Student: What is the target, and where does the binder sit?

Tutor: It is an LLM class flavin-dependent oxidoreductase from the Terrabacteria group, possibly just one domain of it. The site is a largely hydrophobic surface formed by its first strand, neighboring strands and loops, and a helix. All structures and binding outcomes here are computed rather than measured.

Student: The target sequence is: MKYGTVLAVGDPRPIPELARAAEAAGWDAIFLADPVWGVAPWVTLAACAAVTGRIRLGTMLTPPSAWRPWRLAAEVATLDNLSGGRAILSVGLGATDAGFEDVGEETDRRVRAQLLDEGLDIITGLWKGQPFSYEGRRYRLTPINFPAPPPPVQQPRVPIWCVGLGAIASRWTGRFATTGCCRMCSAMG

The starting minibinder, 86 residues long, is: SGMTPEEFQDFVDDLQEVMPPEDISLGTDENGKLRQPLIDISDEDVDPVNLEIDEADNSVNILNAKTGELLAKLPLLIPYSIIIRF

Structure prediction before any mutation:
């Protein structure tokens, strides 16, 4: 079994040294929150990657409904390349009071689950290469064939953990189970 | 700089709202007060754990809840944090 620690610190400046210290102390992973508004986790994790060599680097958790999928796909792929394959993407719907309404993000739990499902389709599709197109209930992307960032380096892919999905199960759970996602990615059926 | 006890409790309450109760273990201090929740996201069939804070060296002991076996001892880097088992 492996153990990680969530570094819920409101100031990004000490976090890279905390990640280095966590690695030296024997922790297997560090995780940052991905709030609708707050310390930017992917930028901060990139700084952690620069001062660590082994420790896993992830979020706990990212609500894909609050992201453009192609932006999130690029953040994770960039971190995975910078860290030499240490990125972990944890996803979920987020807490009811997470400030979604305050910034005009979707608040309906069922719609957020659909955005999560289609978001993960787009994210993993973009990681596999271009051209890529998508047609779903929430997203429509015409074929993307302009220069792409390097794909994530992890095989078969960056681990995606589906956390706290509640009564409305993501359609991704079966596909993640068949693609080597952790059990949490397949939970909430 | 870490969270205050109140901010930490709010964060734990938010987490419990979005996580199944069976995936969360709650650590307590010597007085039984909540200190260190653990989220279990392992896809293995593993025994539940208990968490004990060692105030003397500021670490967490992770114990098998059925046998009492010490599974890990890890230094705490900030006053309040969540532990992920994977």
């Amino acid at each position: 079994m492996k153990y990680g620690t969530v570094l819920a610190v409101g100031d990004p400046r000490p976090i890279p040294e905390l990640a280095r210290a966590a690695e030296a102390a024997g922790w297997d992973a560090i995780f940052l929150a991905d709030p609708v508004w707050g310390v930017a986790p992917w930028v901060t994790l990139a700084a952690c990657a620069a001062v660590t060599g082994r420790i896993r680097l992830g979020t706990m958790l990212t609500p894909p409904s609050a992201w453009r999928p192609w932006r999130l796909a690029a953040e994770v792929a960039t971190l995975d390349n910078l860290s030499g394959g240490r990125a972990i993407l944890s996803v979920g719907l987020g807490a009811t009071d997470a400030g979604f309404e305050d910034v005009g993000e979707e608040t309906d739990r069922r719609v957020r689950a659909q955005l999560l499902d289609e978001g993960l389709d787009i994210i993993t599709g973009l990681w596999k290469g271009q051209p890529f197109s998508y047609e779903g209930r929430r997203y429509r992307l015409t074929p993307i064939n302009f220069p792409a960032p390097p794909p994530p380096v992890q095989q078969p892919r960056v681990p995606i953990w589906c956390v706290g999905l509640g009564a409305i199960a993501s359609r991704w759970t079966g596909r993640f189970a068949t693609t080597g996602c952790c059990r949490m990615c397949s939970a909430m059926g | 700089s870490g969270m205050t006890p109140e901010e930490f409790q709010d964060f734990v309450d938010d987490l419990q709202e979005v996580m199944p109760p069976e995936d969360i273990s709650l650590g307590t201090d010597e007085n039984g007060k909540l200190r260190q929740p653990l989220i279990d996201i392992s896809d293995e069939d593993v025994d539940p754990v208990n968490l004990e804070i060692d105030e003397a060296d500021n670490s967490v002991n992770i114990l098998n809840a059925k046998t009492g076996e010490l599974l890990a001892k890890l230094p705490l880097l900030i006053p309040y944090s969540i532990i992920i088992r994977f």

The first candidate changes the binder's D to N at position 43, I to V at 62 and L to N at 74. What happens?

Tutor: D43 has no stable partner, I62 touches target Y3, and L74 lies against target Y3, G26 and W27. Predicted affinity decreases sharply. V62 still reaches Y3 and N43 grazes the target, but N74 retains only W27. Putting a polar amide on that hydrophobic patch is a likely cause, though the mutations aren't separated.

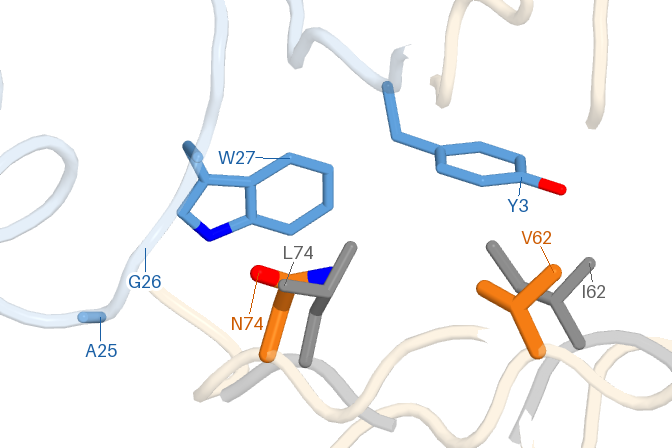
L to N at 74 and I to V at 62 near target Y3 and W27, with old side chains gray, new ones orange and target residues blue. Throughout, dashed lines are the polar contacts of just the one model drawn; a bond that most other predictions lack is treated as absent in the text.

Student: What about P to Q at position 5, E to D at 44 and I to S at 78?

Tutor: P5 makes no lasting contact, E44 brushes target M1, and I78, in a loop, rests on target L7 and V9. Predicted affinity is about unchanged, so the start remains the parent sequence, our best so far. S78 loses those contacts while D44 forms a salt bridge with target R175, which may compensate.

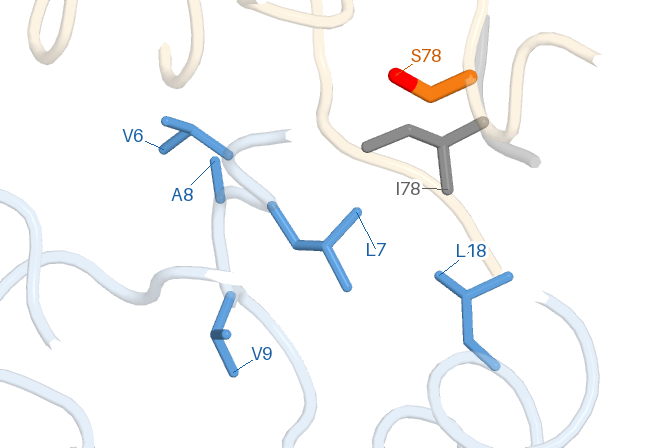
I to S at 78, beside target L7 and V9.

Student: And P to Q at position 5, D to N at 40 and I to L at 78?

Tutor: Of the three old residues, only I78 engages the target, at L7 and V9. This candidate is favored by the calculation and becomes the parent sequence. L78 keeps both contacts, N40 skims target M1, and Q5 has no partner. Leucine may fit better, or removing a charge may help; no single mutation can take the credit.

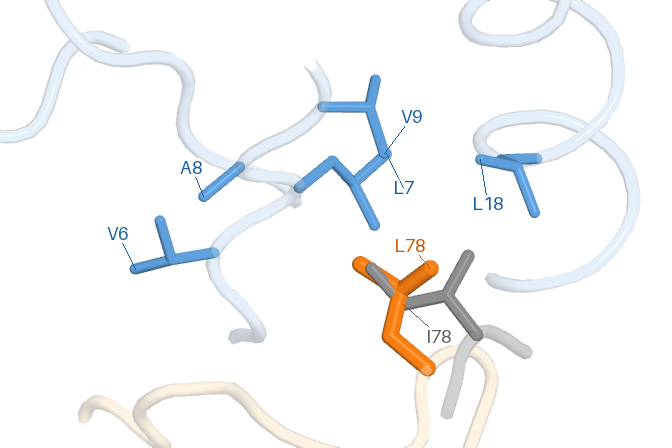
I to L at 78, beside target L7, V9 and L18.

Student: Next is L to W at position 71, I to D at 84 and R to W at 85.

Tutor: L71 grazes target Y3. In the binder's last strand, I84 pairs its backbone with target G4 and nestles against V6, F31 and M60, while R85 lies on target M1 and Y3. The calculation strongly disfavors this candidate. The binder shifts, D84 loses its hold, and W71 and W85 meet target M1 and P14, respectively. Burying a carboxylate is costly, so D84 probably disrupts the pairing, though the bulky tryptophans may contribute.

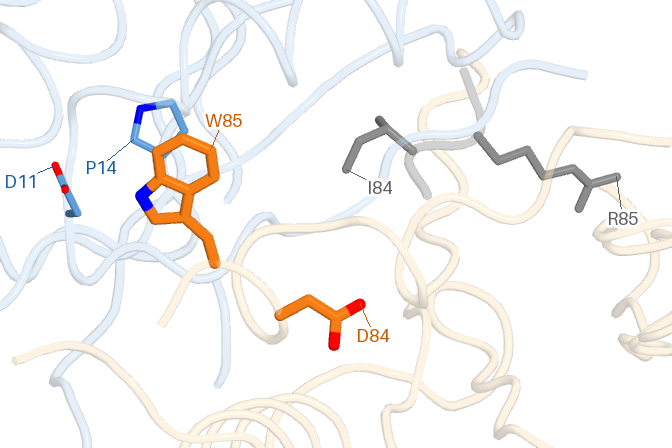
I to D at 84 and R to W at 85 near target D11 and P14, with the old binder overlaid on the new pose.

Student: How does S to A at position 25 fare?

Tutor: S25, in the binder's first strand, has no regular target contact. Predicted affinity increases, and the mutation is carried forward. The alanine has no partner either, so the contacts don't explain the gain.

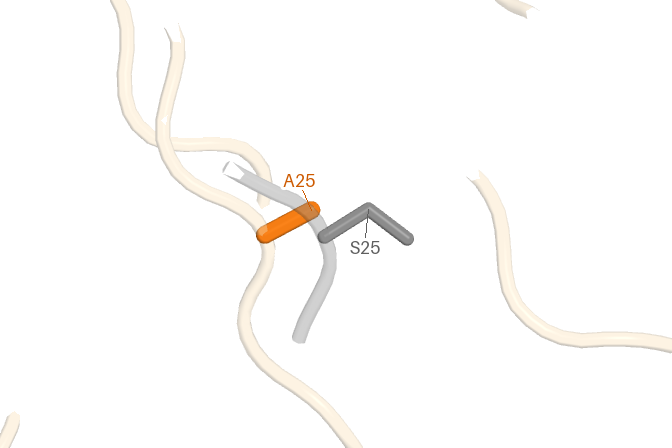
S to A at 25, with no target residue close enough to draw.

Student: Then E to K at position 17, L to D at 78 and I to L at 84?

Tutor: E17 is off the interface, L78 now touches target L7, V9 and L18, and I84 sits against target V6, F31 and M60. Predicted affinity decreases. L84 preserves those contacts and the backbone bond, and K17 stays unengaged, but D78 only brushes target A8 and the binder shifts. A charge facing hydrophobic side chains seems the likeliest problem.

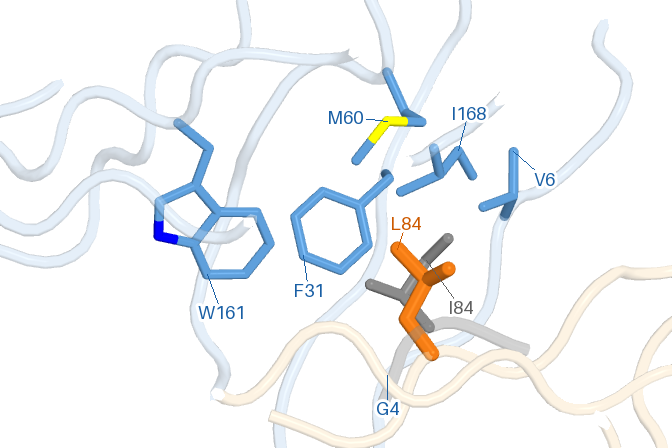
I to L at 84, among target G4, V6, F31 and M60.

Student: What of N to D at position 40, E to D at 55 and L to S at 78?

Tutor: N40 lightly touches target M1 and R183, E55 has no partner, and L78 covers target L7, V9 and L18. There is a large decrease in predicted affinity. None of the new residues holds the target, and binder L77 loses target A21. Lost hydrophobic contact probably matters, but serine at 78 is tolerated in the second candidate, so the accompanying mutations may count too.

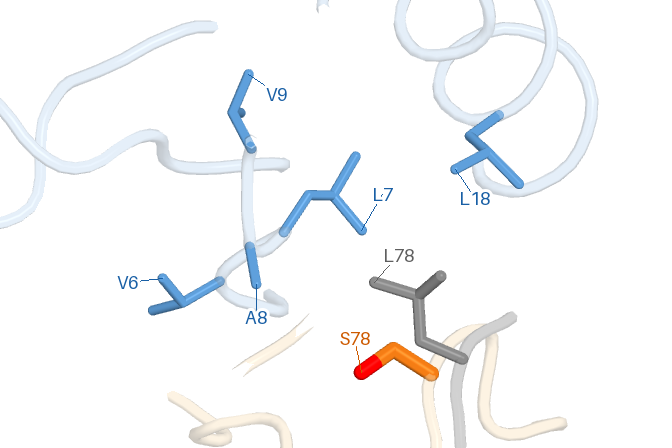
L to S at 78, beside target L7, V9 and L18.

Student: Suppose we take S to E at position 42, A to L at 72 and R to Q at 85.

Tutor: S42 makes a backbone hydrogen bond to target R183, A72 touches target Y3, and R85 meets target M1 and Y3. The combination is disfavored by the calculation. E42 trades that bond for contact with M1 and a salt bridge to target R171. L72 and Q85 keep their partners, and Q85 adds a hydrogen bond to Y3, while binder L78 loses target L18. The new polar contacts apparently don't repay the losses.

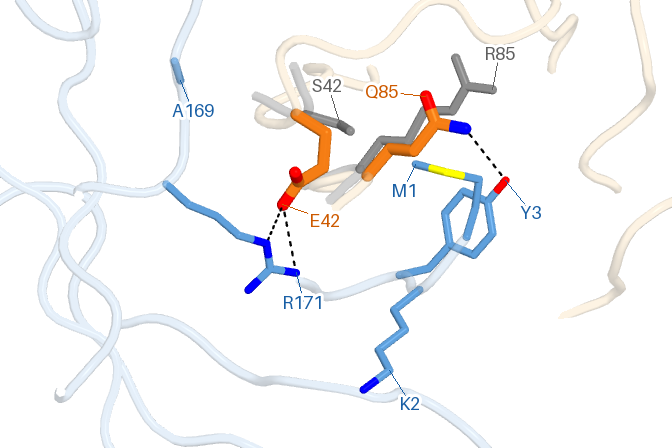
R to Q at 85 and S to E at 42, near target M1, Y3 and R171.

Student: And I to R at position 62, L to M at 71 and L to F at 77?

Tutor: I62 rests on target Y3, which L71 grazes, and L77 lies on the target helix at L18, A21 and A22. Predicted affinity decreases greatly. F77 keeps the helix contacts and M71 has no partner. R62 still touches Y3, adding a salt bridge to target D28 and a hydrogen bond to target M1's backbone. However, the binder shifts, and its A72 and L74 leave Y3. The long, charged arginine may unsettle that cluster, although phenylalanine's bulk could also contribute.

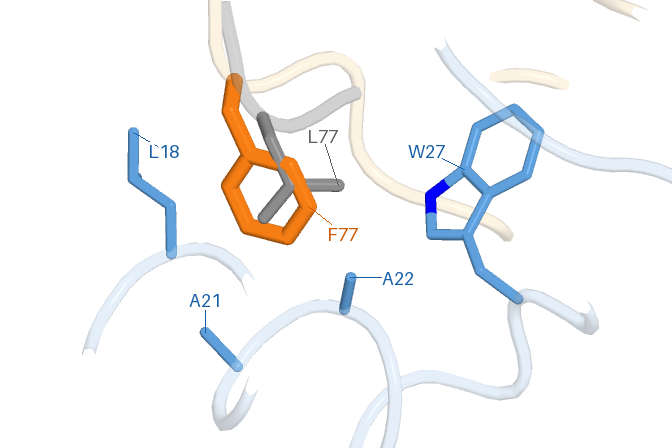
L to F at 77, by target L18, A21 and A22.

Student: What does P to V at position 37 do?

Tutor: P37 sits in the binder's second strand without a lasting target contact. The calculation favors valine, which joins the parent sequence. V37 has no partner either, and contacts with target L18 and T5 are lost elsewhere, so the interface offers no explanation. Valine may simply suit a strand better, since proline lacks a backbone amide hydrogen.

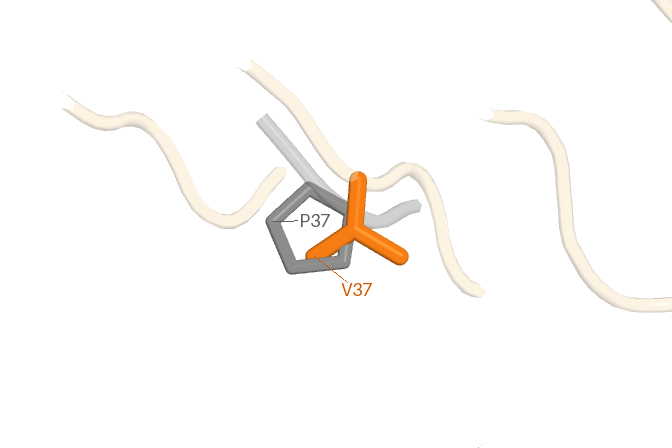
P to V at 37, with no target residue within drawing range.

Student: How about I to V at position 41?

Tutor: I41, in a loop, leans on target W161. Predicted affinity holds level, and the parent sequence stays. Valine reaches the same ring, suggesting the extra carbon is dispensable.

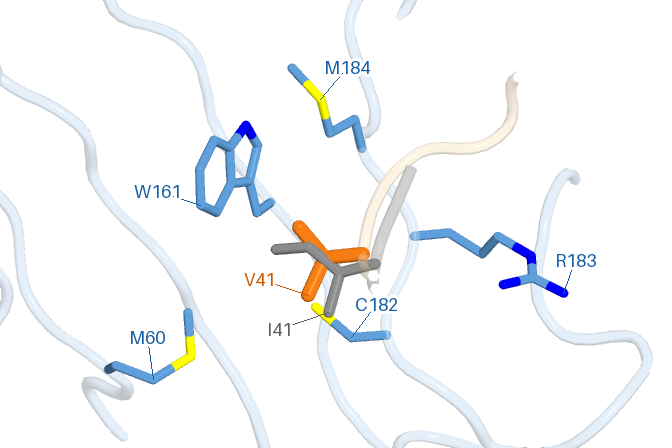
I to V at 41, next to target W161.

Student: And L to I at position 77?

Tutor: L77 now touches target A21 and A22. The calculation has no real preference, so leucine remains. I77 meets target L18, A22 and W27, seemingly an even exchange of hydrophobic contacts.

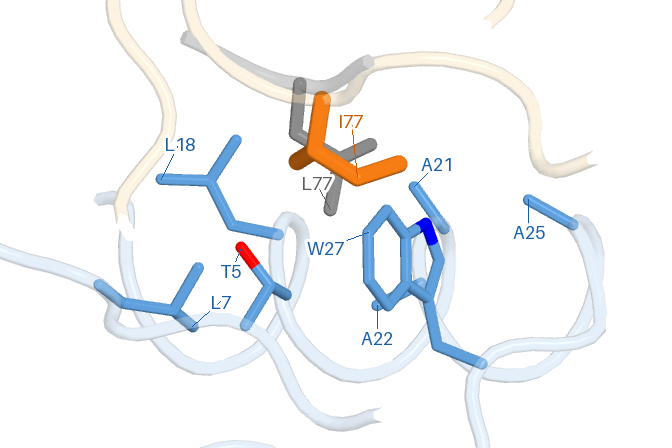
L to I at 77, near target L18, A21, A22 and W27.

Student: What follows from V to T at position 46?

Tutor: V46, another loop residue, contacts target M1. Predicted affinity hardly moves, and valine is retained. Threonine keeps the contact, probably because it has a similar branched shape.

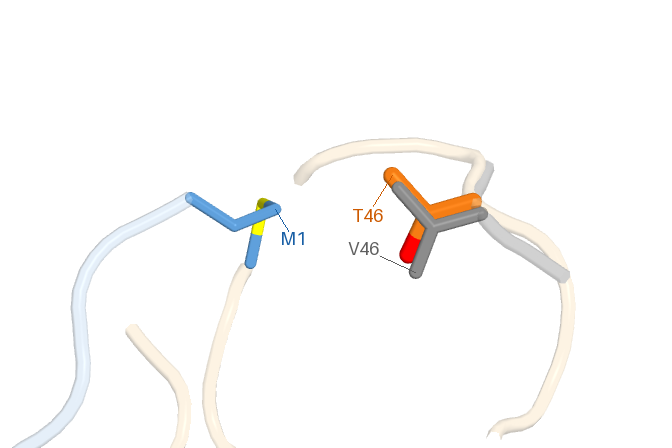
V to T at 46, beside target M1.

Student: What about E to R at position 44?

Tutor: E44 only skims target M1. The candidate is neither favored nor disfavored, and isn't carried forward. R44 is just as peripheral, which may be why reversing the charge matters so little.

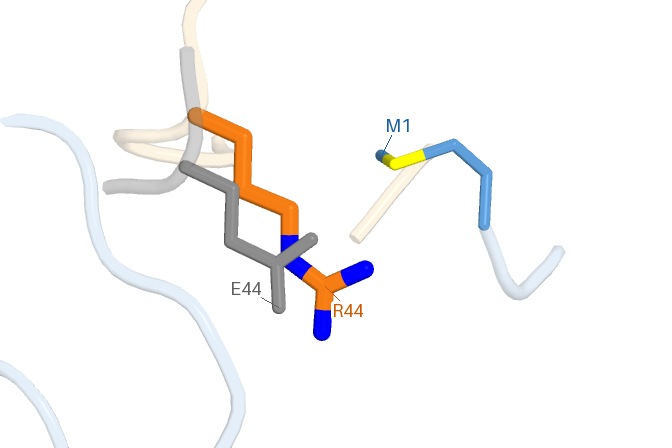
E to R at 44, near target M1.

Student: And A to L at position 72 by itself?

Tutor: A72 sits against target Y3. Predicted affinity stays about the same, leaving the parent sequence in place. L72 keeps that contact, and binder R85 gains a hydrogen bond to Y3. There seems to be room for leucine, which points toward positions 42 or 85 for the earlier decrease.

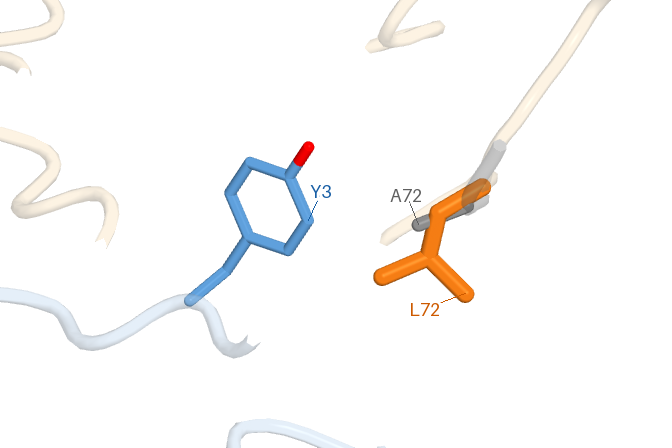
A to L at 72, against target Y3.

Student: Which design is best overall?

Tutor: The one carrying Q5, A25, V37, N40 and L78. Its predicted affinity is far above the start's, and its interface is modelled with confidence. Its sequence is: SGMTQEEFQDFVDDLQEVMPPEDIALGTDENGKLRQVLINISDEDVDPVNLEIDEADNSVNILNAKTGELLAKLPLLLPYSIIIRF

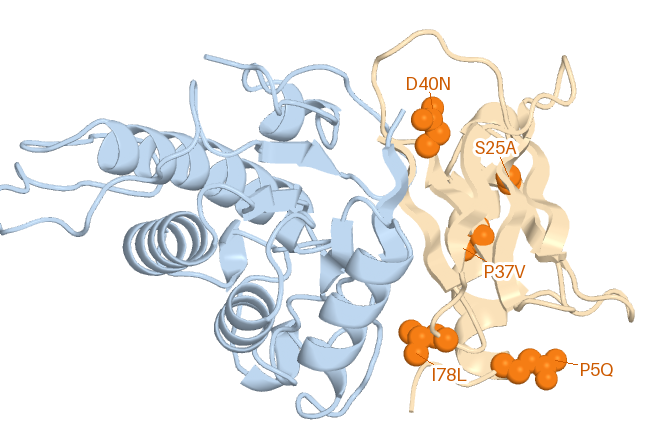
The whole final complex, with the target pale blue, the binder pale orange and side chains that differ from the start as orange spheres.

Student: So what does this target want from a binder?

Tutor: The predictions favor a strand that pairs with the target's first strand, with binder I82, I84 and F86 bonding to the backbones of target V6, G4 and K2. Position 84 suits an aliphatic side chain against target V6, F31 and M60, while aromatic F86 reaches target Y3 and W161.

They also favor hydrophobic binder residues at 62, 72 and 74 around target Y3, at 77 on the target helix, at 78 against target L7 and V9, and at 41 on target W161. Conservative swaps at 41, 46 and 77 are tolerated, and away from the interface the binder's A25 and V37 are preferred.

Candidates with polar or charged residues at 62, 74, 78 or 84 are mostly disfavored, though always alongside other mutations. The predictions argue for keeping those positions nonpolar, and against trading their packing for a new salt bridge.